Learning what a VWA domain-containing protein favors in a minibinder, one round at a time

The target is a VWA domain-containing protein, and its sequence is: MSKPPDRPGGGRSAGSGGGVVPASDAVAAFLRKVESLPQPVRPASGRRGRLIFAVDATASRQPSWDRACHLQAEMFLATRDLGGLAVQLAYWRGHREFAATPFLTEAEELARRMAGVQCLGGQTQVLRALRHAKAETTKERVHALVLVGDAFEEEVDPACHEAGELRLRGTPVFCFHEGADPRAGDAFRQIARVAGGAYAPFDSASAETLRALLRAVAVYAAGGHAALLRLPGSAAQVIAGQLPAPAAAPRR
The binder is a 63-residue minibinder, and its starting sequence is: QPPSRYSEKLLEDIEQILRRREENGENGDEDNADIEFTLYNDDEDYSFTLAQLRYILRLYRRQ

Structure prediction before any mutation:
């Protein structure tokens, strides 16, 4: 069976299949084609890696947001020997607010920008984050999109389609899922798999888990597969084990 | 029907974003001048700075 009749990862929201049935079939066909392709080769190192740090800033997430503000510095520290990292903060909160900073190269500046954000109640906007990353990487390649959140309240099929578009552009998506909500976990796993990235859960009681995940994805964004494989620790292994094989290196 | 190139839904989203940021005291921060907001208009995504959001409302608000 070359075309599974799937809707990736429990994409059952209220009224599943009621919106665009042909879009679900088209999404499945697109994803099958994308999954047959190797991940694009990262250009030669020495240039600064680019990462989008997309963090859910909806209500109840203020403690998690504050924690991420402190932990994000690890991404800059871990990549100094890899040409450094430029990080764009993107966040969603409140009524349909989605905002992004420029790409920043200093942890202190990113921390200051994050400290100025107050979490506000609202729905998730993961689809907008994926579309935003697609727009950014089309202008200049983004080497990783990191999504940090605890919920997914949107349609899975459109999100998986955008994740496939990101994979084609060499921007894998890393979904760091806080908590244990199985519906969010299923969606994040599918998004990450389709985008050629990785899924990893963490809990708020384990700041070291998120720190290690941020270190690993930053090392990947700045130094590629080879740098990630040299990084010790279980977070690096979890991420590396999920990545698709890179395109074959040229001989000699 | 509003006589604008931007949908009523997009104008309402801009109003709510700016109102909530004002309520939180966030609309005077110099660091926010280079933040871009992505909004949806008739299947297109638009990116605006705070200054552009304010300008759009001034142009398209009825008296």
């Amino acid at each position: 069976m070359s075309k599974p009749p799937d809707r990736p990862g429990g994409g059952r929201s209220a009224g599943s299949g009621g919106g665009v049935v042909p879009a679900s079939d088209a999404v499945a066909a697109f994803l099958r084609k994308v999954e047959s392709l190797p991940q694009p080769v990262r250009p030669a190192s020495g240039r600064r890696g680019r990462l989008i740090f997309a963090v859910d800033a909806t209500a109840s997430r203020q403690p998690s947001w504050d924690r991420a503000c402190h932990l994000q510095a690890e991404m800059f520290l871990a990549t100094r020997d890899l040409g450094g990292l430029a990080v764009q903060l993107a966040y969603w909160r409140g009524h349909r607010e989605f905002a992004a900073t420029p790409f920043l190269t200093e942890a202190e500046e990113l921390a200051r920008r994050m400290a100025g954000v107050q979490c506000l109640g609202g729905q998730t906007q993961v689809l907008r984050a994926l579309r935003h990353a697609k727009a950014e990487t089309t202008k200049e390649r983004v080497h990783a999109l990191v999504l940090v959140g605890d919920a997914f309240e949107e349609e899975v099929d459109p999100a998986c389609h955008e994740a496939g578009e990101l994979r084609l552009r060499g921007t894998p998506v890393f979904c760091f899922h806080e908590g244990a909500d199985p519906r969010a976990g299923d969606a994040f796993r599918q998004i990450a798999r389709v985008a050629g990235g990785a899924y990893a859960p963490f809990d708020s009681a384990s700041a070291e888990t998120l720190r290690a995940l941020l270190r690993a994805v930053a090392v990947y964004a700045a130094g590629g597969h080879a740098a990630l494989l040299r990084l010790p620790g279980s977070a690096a292994q979890v991420i590396a084990g999920q990545l698709p094989a890179p395109a074959a290196a040229p001989r000699r | 029907q509003p006589p604008s190139r931007y949908s009523e839904k997009l104008l309402e989203d801009i109003e709510q974003i700016l109102r909530r940021r004002e309520e939180n005291g966030e609309n005077g921060d110099e660091d926010n001048a280079d933040i871009e907001f992505t909004l949806y208009n008739d299947d297109e995504d638009y990116s605006f700075t705070l200054a552009q959001l304010r300008y759009i409302l001034r142009l398209y608000r009825r008296q």
Every structure and every outcome below is computed by a model, and no experiment has yet checked any of them.

What happens if two neighbors on the binder's first strand change together, Phe37Ile and Thr38Phe? The predicted outcome is level, so the starting design stays the baseline. Phe37 lies against the target's Glu97 and Ala99, while the smaller Ile37 keeps only Ala99. Position 38 holds its backbone pairing with Phe98 either way, but Thr38 rests on Arg128 and Phe38 reaches Phe98, Ala100 and His132 instead. Contact lost at one position and gained at the other may roughly cancel.

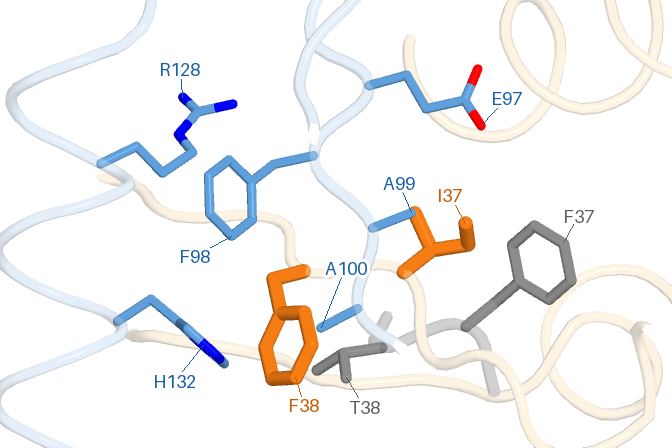
Close-up of Phe37Ile and Thr38Phe, with the old side chains gray, the new ones orange and the target's Glu97, Phe98, Ala99, Ala100, Arg128 and His132 blue. Dashes in these pictures mark polar contacts in a single prediction; some don't hold up in repeat predictions, and the text doesn't count them.

Glu26 sits in the loop after the binder's first helix. Does it matter if it is shortened while keeping its charge, as Glu26Asp? Hardly: the modelled interface is about as good as before, and the baseline stands. Glu26 forms a salt bridge with the target's Arg93, and Asp26 makes no lasting contact. Elsewhere, Asp13 now rests on His95, Ile17 on Arg96, and Arg20 hydrogen-bonds to the backbone of Gly121. These gains may offset the lost salt bridge.

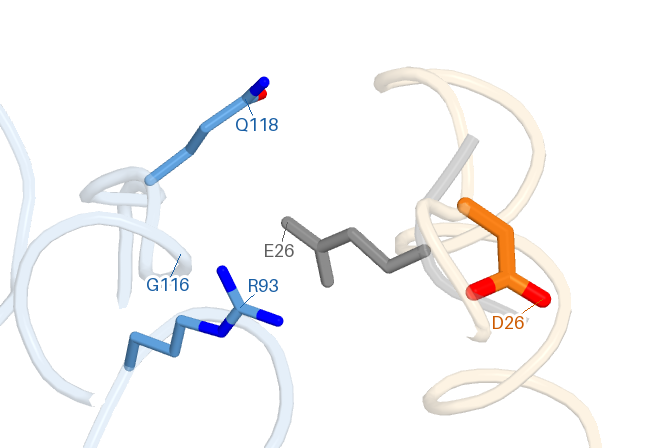
Close-up of Glu26Asp near the target's Arg93, Gly116 and Gln118.

How does the first strand take a single added hydroxyl, Phe37Tyr? This mutation is expected to hurt, and the baseline is kept. Tyr37 still lies against Glu97 and Ala99, just as Phe37 does. What disappears is on the helix: Asp13's hydrogen bond to His95 and Arg21's salt bridge with Glu97. The more polar ring may suit this spot less well, though the contacts at position 37 itself do not show why.

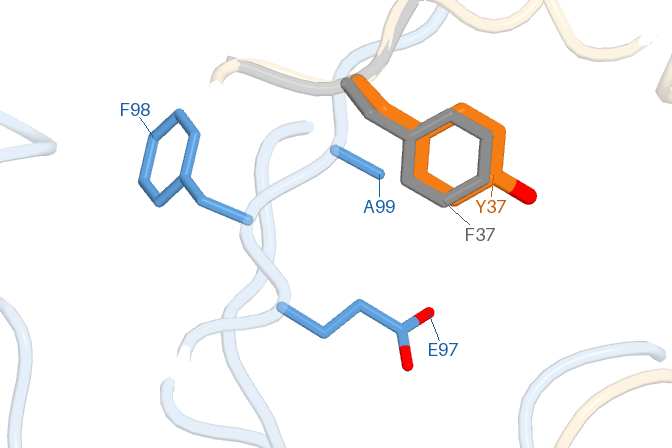
Close-up of Phe37Tyr near the target's Glu97, Phe98 and Ala99.

Can the binder absorb three mutations that alter its charges, Gln16Glu on the helix, Asp31Asn in the loop and Asp45Ala on the second strand? In the model it can, with no real change in outcome and no change of baseline. Glu16 stays against His95 as Gln16 does. Asp31 loses its salt bridge with Arg112, leaving Asn31 in slight contact with Arg113, and Ala45 gives up the salt bridge with Arg131. Asp13 and Thr38 also lose their packing on Arg96 and Arg128, while Arg20 gains a hydrogen bond to the backbone of Gly121. That one gain hardly seems to balance the losses, so the contacts leave the level result unexplained.

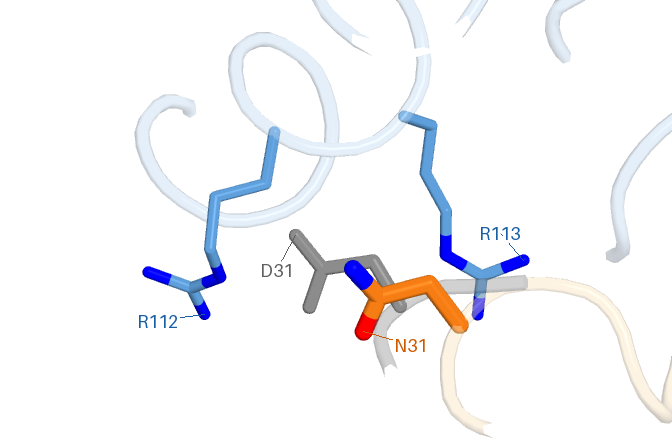
Close-up of Asp31Asn near the target's Arg112 and Arg113.

What if the loop changes at three places, Glu26Tyr, Asp31Ala and Ile35Glu? The modelled interface deteriorates, and the baseline is unchanged. Tyr26 lies on Arg93 and Gly116 but cannot replace the salt bridge of Glu26. Ala31 loses the one to Arg112. Glu35 gains a hydrogen bond to Tyr91 and rests on Ala100 and Thr101, where Ile35 touched mainly Thr101. Less negative charge facing the target's arginines may outweigh those gains, but the three mutations cannot be separated.

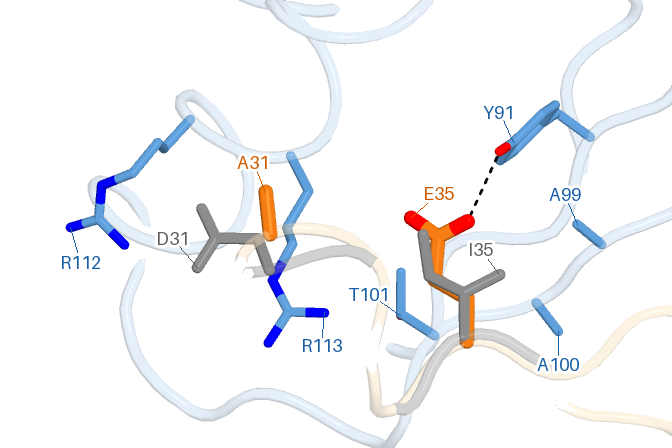
Close-up of Ile35Glu and Asp31Ala near the target's Tyr91, Ala99, Ala100, Thr101, Arg112 and Arg113.

Lys9 on the helix sits near Arg96, a pairing of like charges. Does removing that charge with Lys9Met help, when Glu36Asn and Phe37Leu come along on the first strand? No, this round is predicted to be far worse, and the baseline stays. The model cannot place the variant reliably, so no new contacts can be read. The old ones at stake are Glu36's backbone pairing with Ala100 and Phe37's packing on Glu97 and Ala99. Which mutation is responsible stays open.

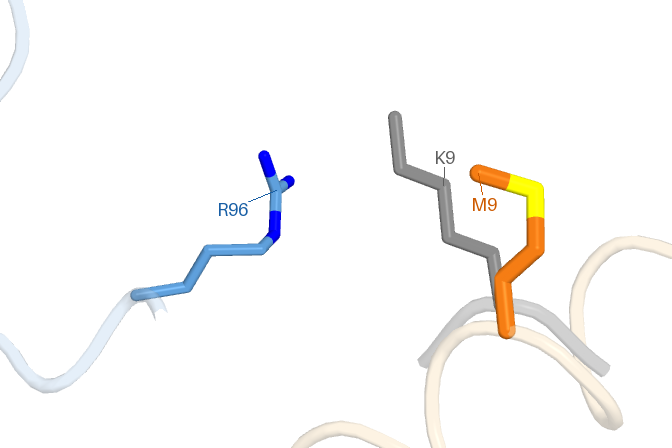
Close-up of Lys9Met near the target's Arg96, with the variant laid onto the earlier design's pose.

Glu36 pairs with the target's Ala100 through its backbone. What does its side chain contribute, if Glu36Ser replaces it? Apparently nothing that is missed: this single mutation is expected to help, and Ser36 joins the baseline. The backbone pairing with Ala100 is untouched. Asp45, on the neighboring strand, now forms a salt bridge with Arg128, and that added attraction may be part of the gain.

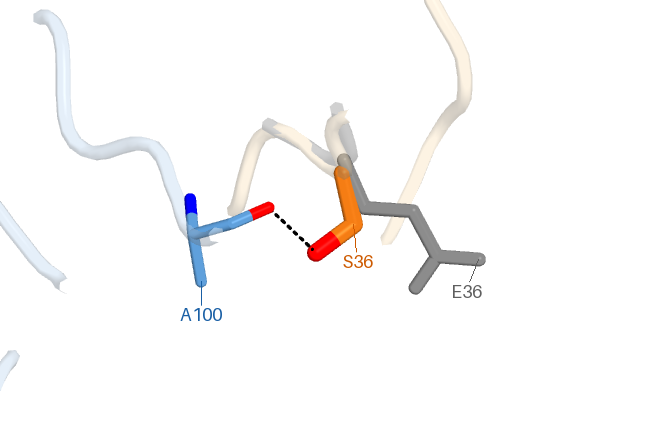
Close-up of Glu36Ser near the target's Ala100.

Next, how do smaller or greasier side chains fare in Asp13Gly, Gln16Leu and Thr38Ser? Together they are expected to hurt, so the baseline holds. Asp13 has a hydrogen bond to His95 and a salt bridge with Arg96, and Gly13 keeps only a slight touch on Arg96. Leu16 still covers His95. Ser38 keeps its backbone pairing with Phe98, rests on that residue, and adds a backbone hydrogen bond to Arg128. The backbones of Lys9 and Tyr40 also gain hydrogen bonds to Arg96. Losing the acid at 13 is a plausible cause, though not an isolated one.

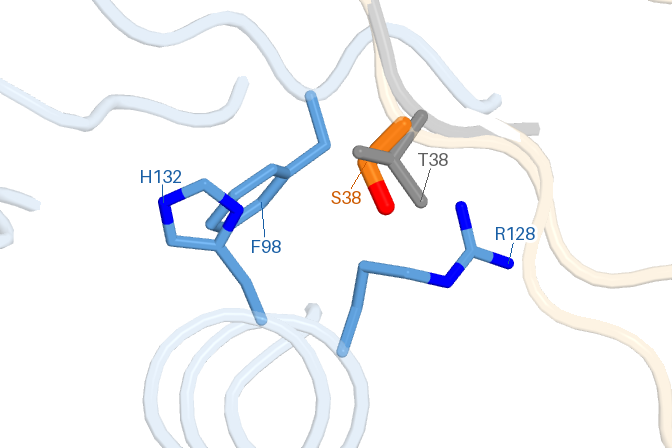
Close-up of Thr38Ser near the target's Phe98, Arg128 and His132.

Can a large aromatic ring stand in for a loop acid, in Asp31Trp paired with Glu26Ser? The prediction is far worse, and neither mutation is kept. Trp31 lies on Arg112 and keeps the backbone hydrogen bond to Arg113, but the salt bridge with Arg112 is gone. So is Asp31's unfavorable closeness to Glu109. Ser26 has no steady partner where Glu26 held Arg93. Two lost charge pairs may explain the drop.

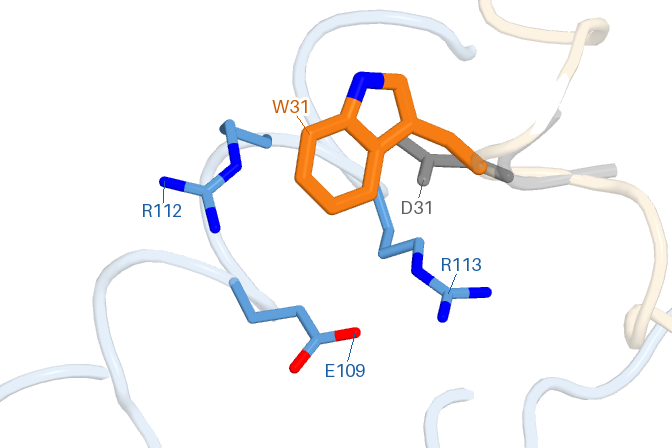
Close-up of Asp31Trp near the target's Glu109, Arg112 and Arg113.

What if the charges on the binder shift toward positive, with Lys9Arg, Asp13Lys and Asp45Asn? The modelled interface deteriorates badly, and the baseline remains. No reliable placement emerges, so only the old contacts can guide us: Asp13 with His95 and Arg96, and Asp45 with Arg128. Lys13 would put a positive charge where an acid had met Arg96, and repulsion is a reasonable suspicion.

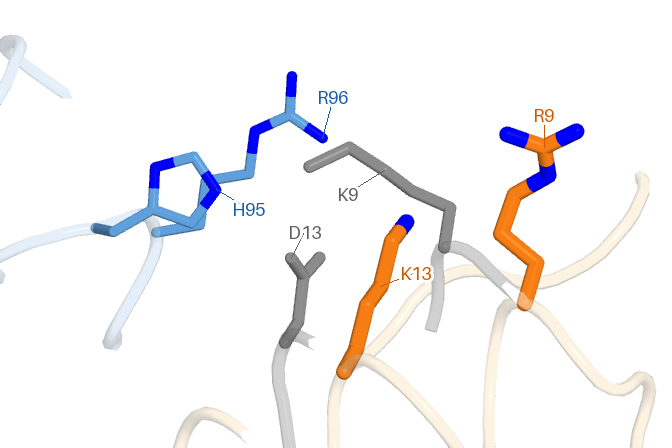
Close-up of Asp13Lys and Lys9Arg near the target's His95 and Arg96, with the variant laid onto the earlier design's pose.

Arg20 on the helix and Tyr40 on the first strand both touch the target only lightly. Is there anything to gain from Arg20Asp and Tyr40Leu? Yes, the pair is predicted to be better, and both enter the baseline. Asp20 touches His95 and Leu120 in passing, and Leu40 does the same with Arg96 and Arg128, having let go of Arg131. Contacts this slight do not explain the improvement, and the two mutations are not separated.

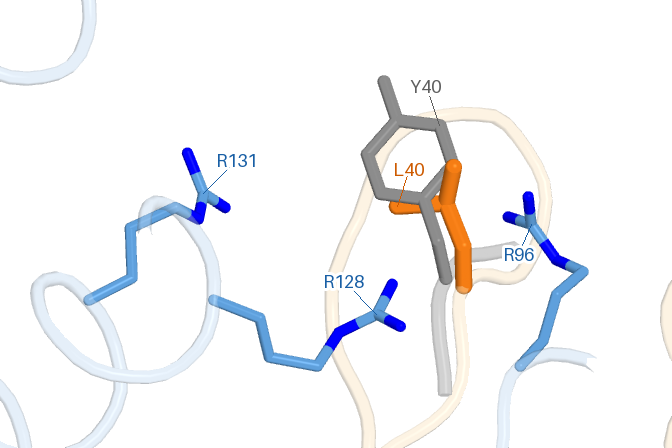
Close-up of Tyr40Leu near the target's Arg96, Arg128 and Arg131.

Asp34, in the loop, lies on Pro102 and forms a salt bridge with Arg113. Will a neutral side chain of similar character do, in Asp34Gln together with Glu26Asp? The expected result is far worse, and the baseline does not move. Gln34 still rests on Pro102 and hydrogen-bonds to Arg113, but without a full charge. Asp26 holds its salt bridge with Arg93, and Arg21 now leans on Glu97. The lost charge at 34 is the likelier culprit, yet so large a drop goes beyond what the contacts show.

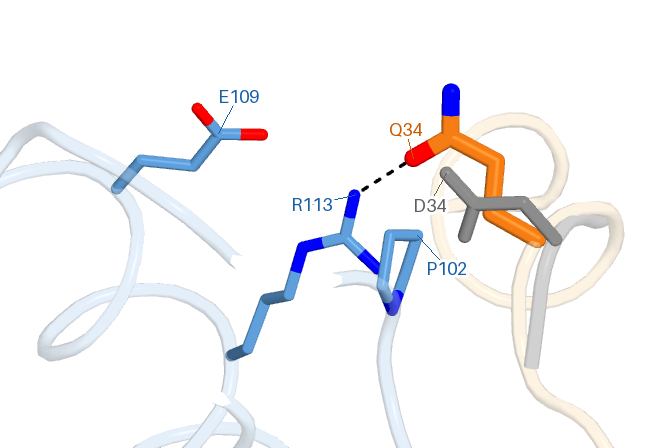
Close-up of Asp34Gln near the target's Pro102, Glu109 and Arg113.

What do two leucines and a glycine do, as Asn24Leu at the end of the helix, Ile35Leu in the loop and Asp43Gly in the turn between strands? The modelled interface improves, and all three join the baseline. Leu24 rests on Gln118, where Asn24 had only slight contacts. Leu35 settles on Thr101, which Ile35 merely grazed in this baseline. Gly43 makes a faint contact with Arg131, and Arg21 leans on Glu97. The added nonpolar contact may help, but credit belongs to the set.

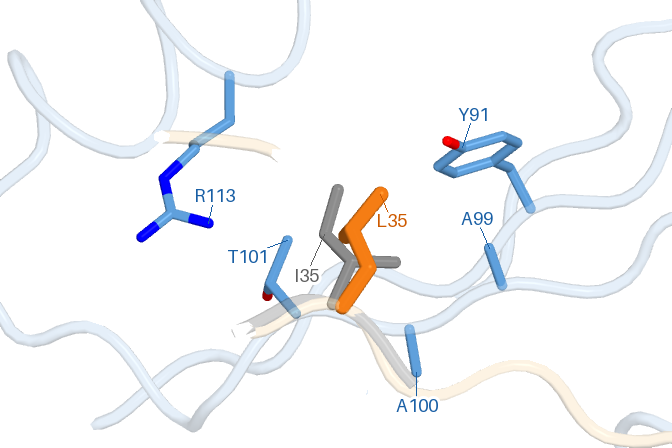
Close-up of Ile35Leu near the target's Tyr91, Ala99, Ala100, Thr101 and Arg113.

Does the new Leu40 do better as an acid, in Leu40Asp alongside Asn32Phe in the loop? The round comes out even in the predictions, so the baseline keeps Leu40 and Asn32. Phe32 gains packing on Gly116 where Asn32 had no steady contact. Asp40 touches Arg128 only slightly, and Arg21 loses its packing on Glu97. One contact gained for one lost may be why little changes.

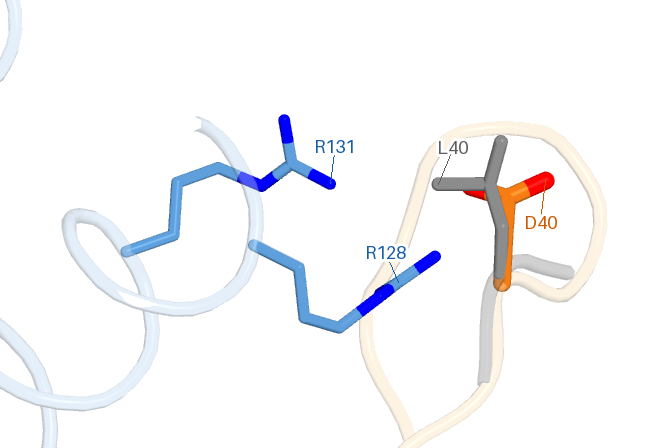
Close-up of Leu40Asp near the target's Arg128 and Arg131.

How much more bulk can the edge of the interface hold, if Asp34Trp and Thr38Trp arrive with Glu26Lys? Far too little for this set: it is predicted to be far worse, and the baseline stays. The binder shifts on the target. Trp34 covers Ala100, Thr101, Pro102 and Arg113 and gains a backbone pairing with Ala100, and Trp38 lies on Phe98 and Arg128. But Lys26 loses Glu26's salt bridge with Arg93 and its hydrogen bond to the backbone of Gln118, and Leu35 and Arg21 lose their packing. A positive charge near Arg93 may repel it, though the tryptophans could equally be to blame.

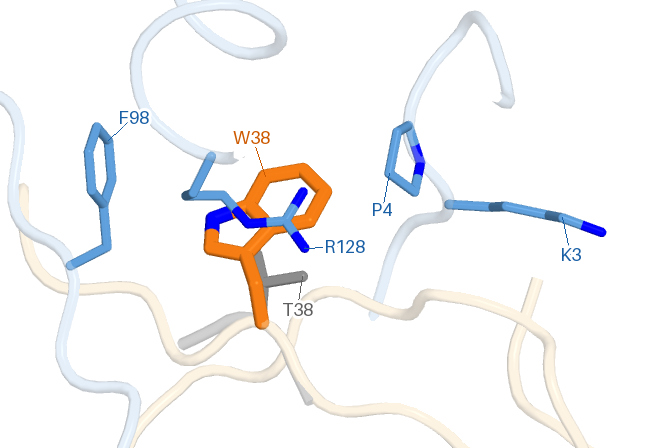
Close-up of Thr38Trp near the target's Lys3, Pro4, Phe98 and Arg128, with the old binder laid onto the new pose.

Would gentler changes at the strands pass, with Thr38Ile and Asp45Glu? They do, with a predicted outcome no different from the baseline, which is retained. Ile38 keeps the backbone pairing with Phe98, rests on it and on Arg128, and adds a backbone hydrogen bond to Arg128. Glu45 lies on Arg131 but loses Asp45's salt bridges with Arg128 and Arg131. The extra nonpolar contact may make up for the weaker charge pairing.

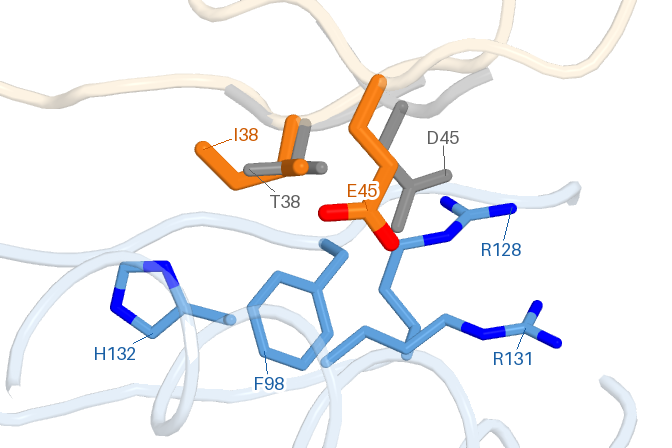
Close-up of Thr38Ile and Asp45Glu near the target's Phe98, Arg128, Arg131 and His132.

Finally, what if Phe37 becomes charged, in Phe37Arg with Asp13Ser and Asp45Asn? The modelled interface deteriorates sharply, and the baseline is unchanged. The model finds no dependable placement. At risk are Phe37's packing on Glu97 and Ala99, Asp13's contacts with His95 and Arg96, and Asp45's salt bridges with Arg128 and Arg131. Taking away two acids and adding a positive charge beside an arginine-rich surface may be the problem, but no single mutation can be singled out.

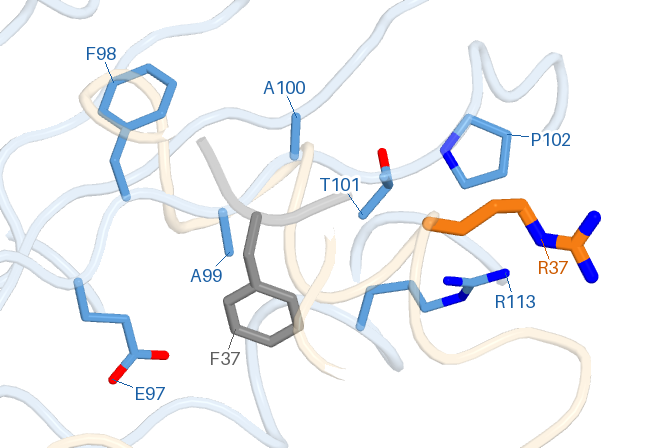
Close-up of Phe37Arg near the target's Glu97, Phe98, Ala99, Ala100, Thr101, Pro102 and Arg113, with the variant laid onto the earlier design's pose.

The overall best is therefore the starting design with Glu36Ser, Arg20Asp, Tyr40Leu, Asn24Leu, Ile35Leu and Asp43Gly, and it is predicted to be far better than the start. Its sequence is: QPPSRYSEKLLEDIEQILRDREELGENGDEDNADLSFTLLNDGEDYSFTLAQLRYILRLYRRQ

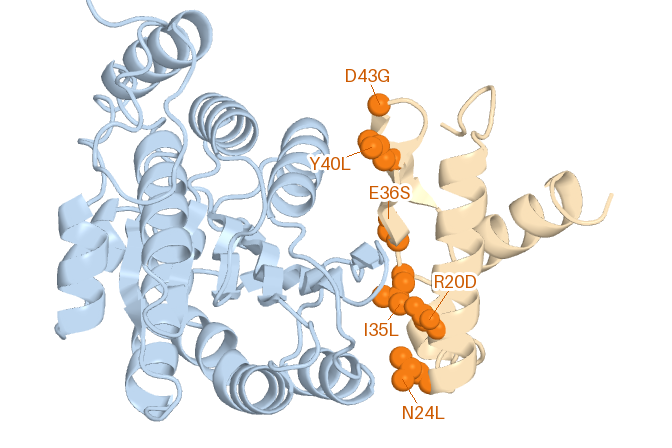
The whole final complex, with the target pale blue, the binder pale orange and the side chains that differ from the start shown as orange spheres.

What, then, does this target want from a binder? The predictions favor acids facing its arginines: Asp13 toward Arg96, Glu26 toward Arg93, Asp31 toward Arg112, Asp34 toward Arg113, and Asp45 toward Arg128 and Arg131. They are not equally firm. Every round that removes the acid at 13, 26 or 34 is predicted to be worse, always in company with other mutations, whereas Asp31Asn and Asp45Ala pass together without loss. Along the first strand, backbone pairing with Phe98 and Ala100 is a steady feature. Position 36 does well with a small serine, and position 38 accepts threonine, isoleucine or phenylalanine. Position 37 favors phenylalanine: tyrosine alone is expected to hurt, and leucine and arginine appear only in sets that fare much worse, though isoleucine holds level beside Thr38Phe. Leucines at 24 and 35 suit the nonpolar contacts near Gln118 and Thr101, as part of a set that helps. The things to avoid are positive charge at 13 or 26, and tryptophan in place of the loop acids at 31 and 34, with the caution that none of these was tried alone.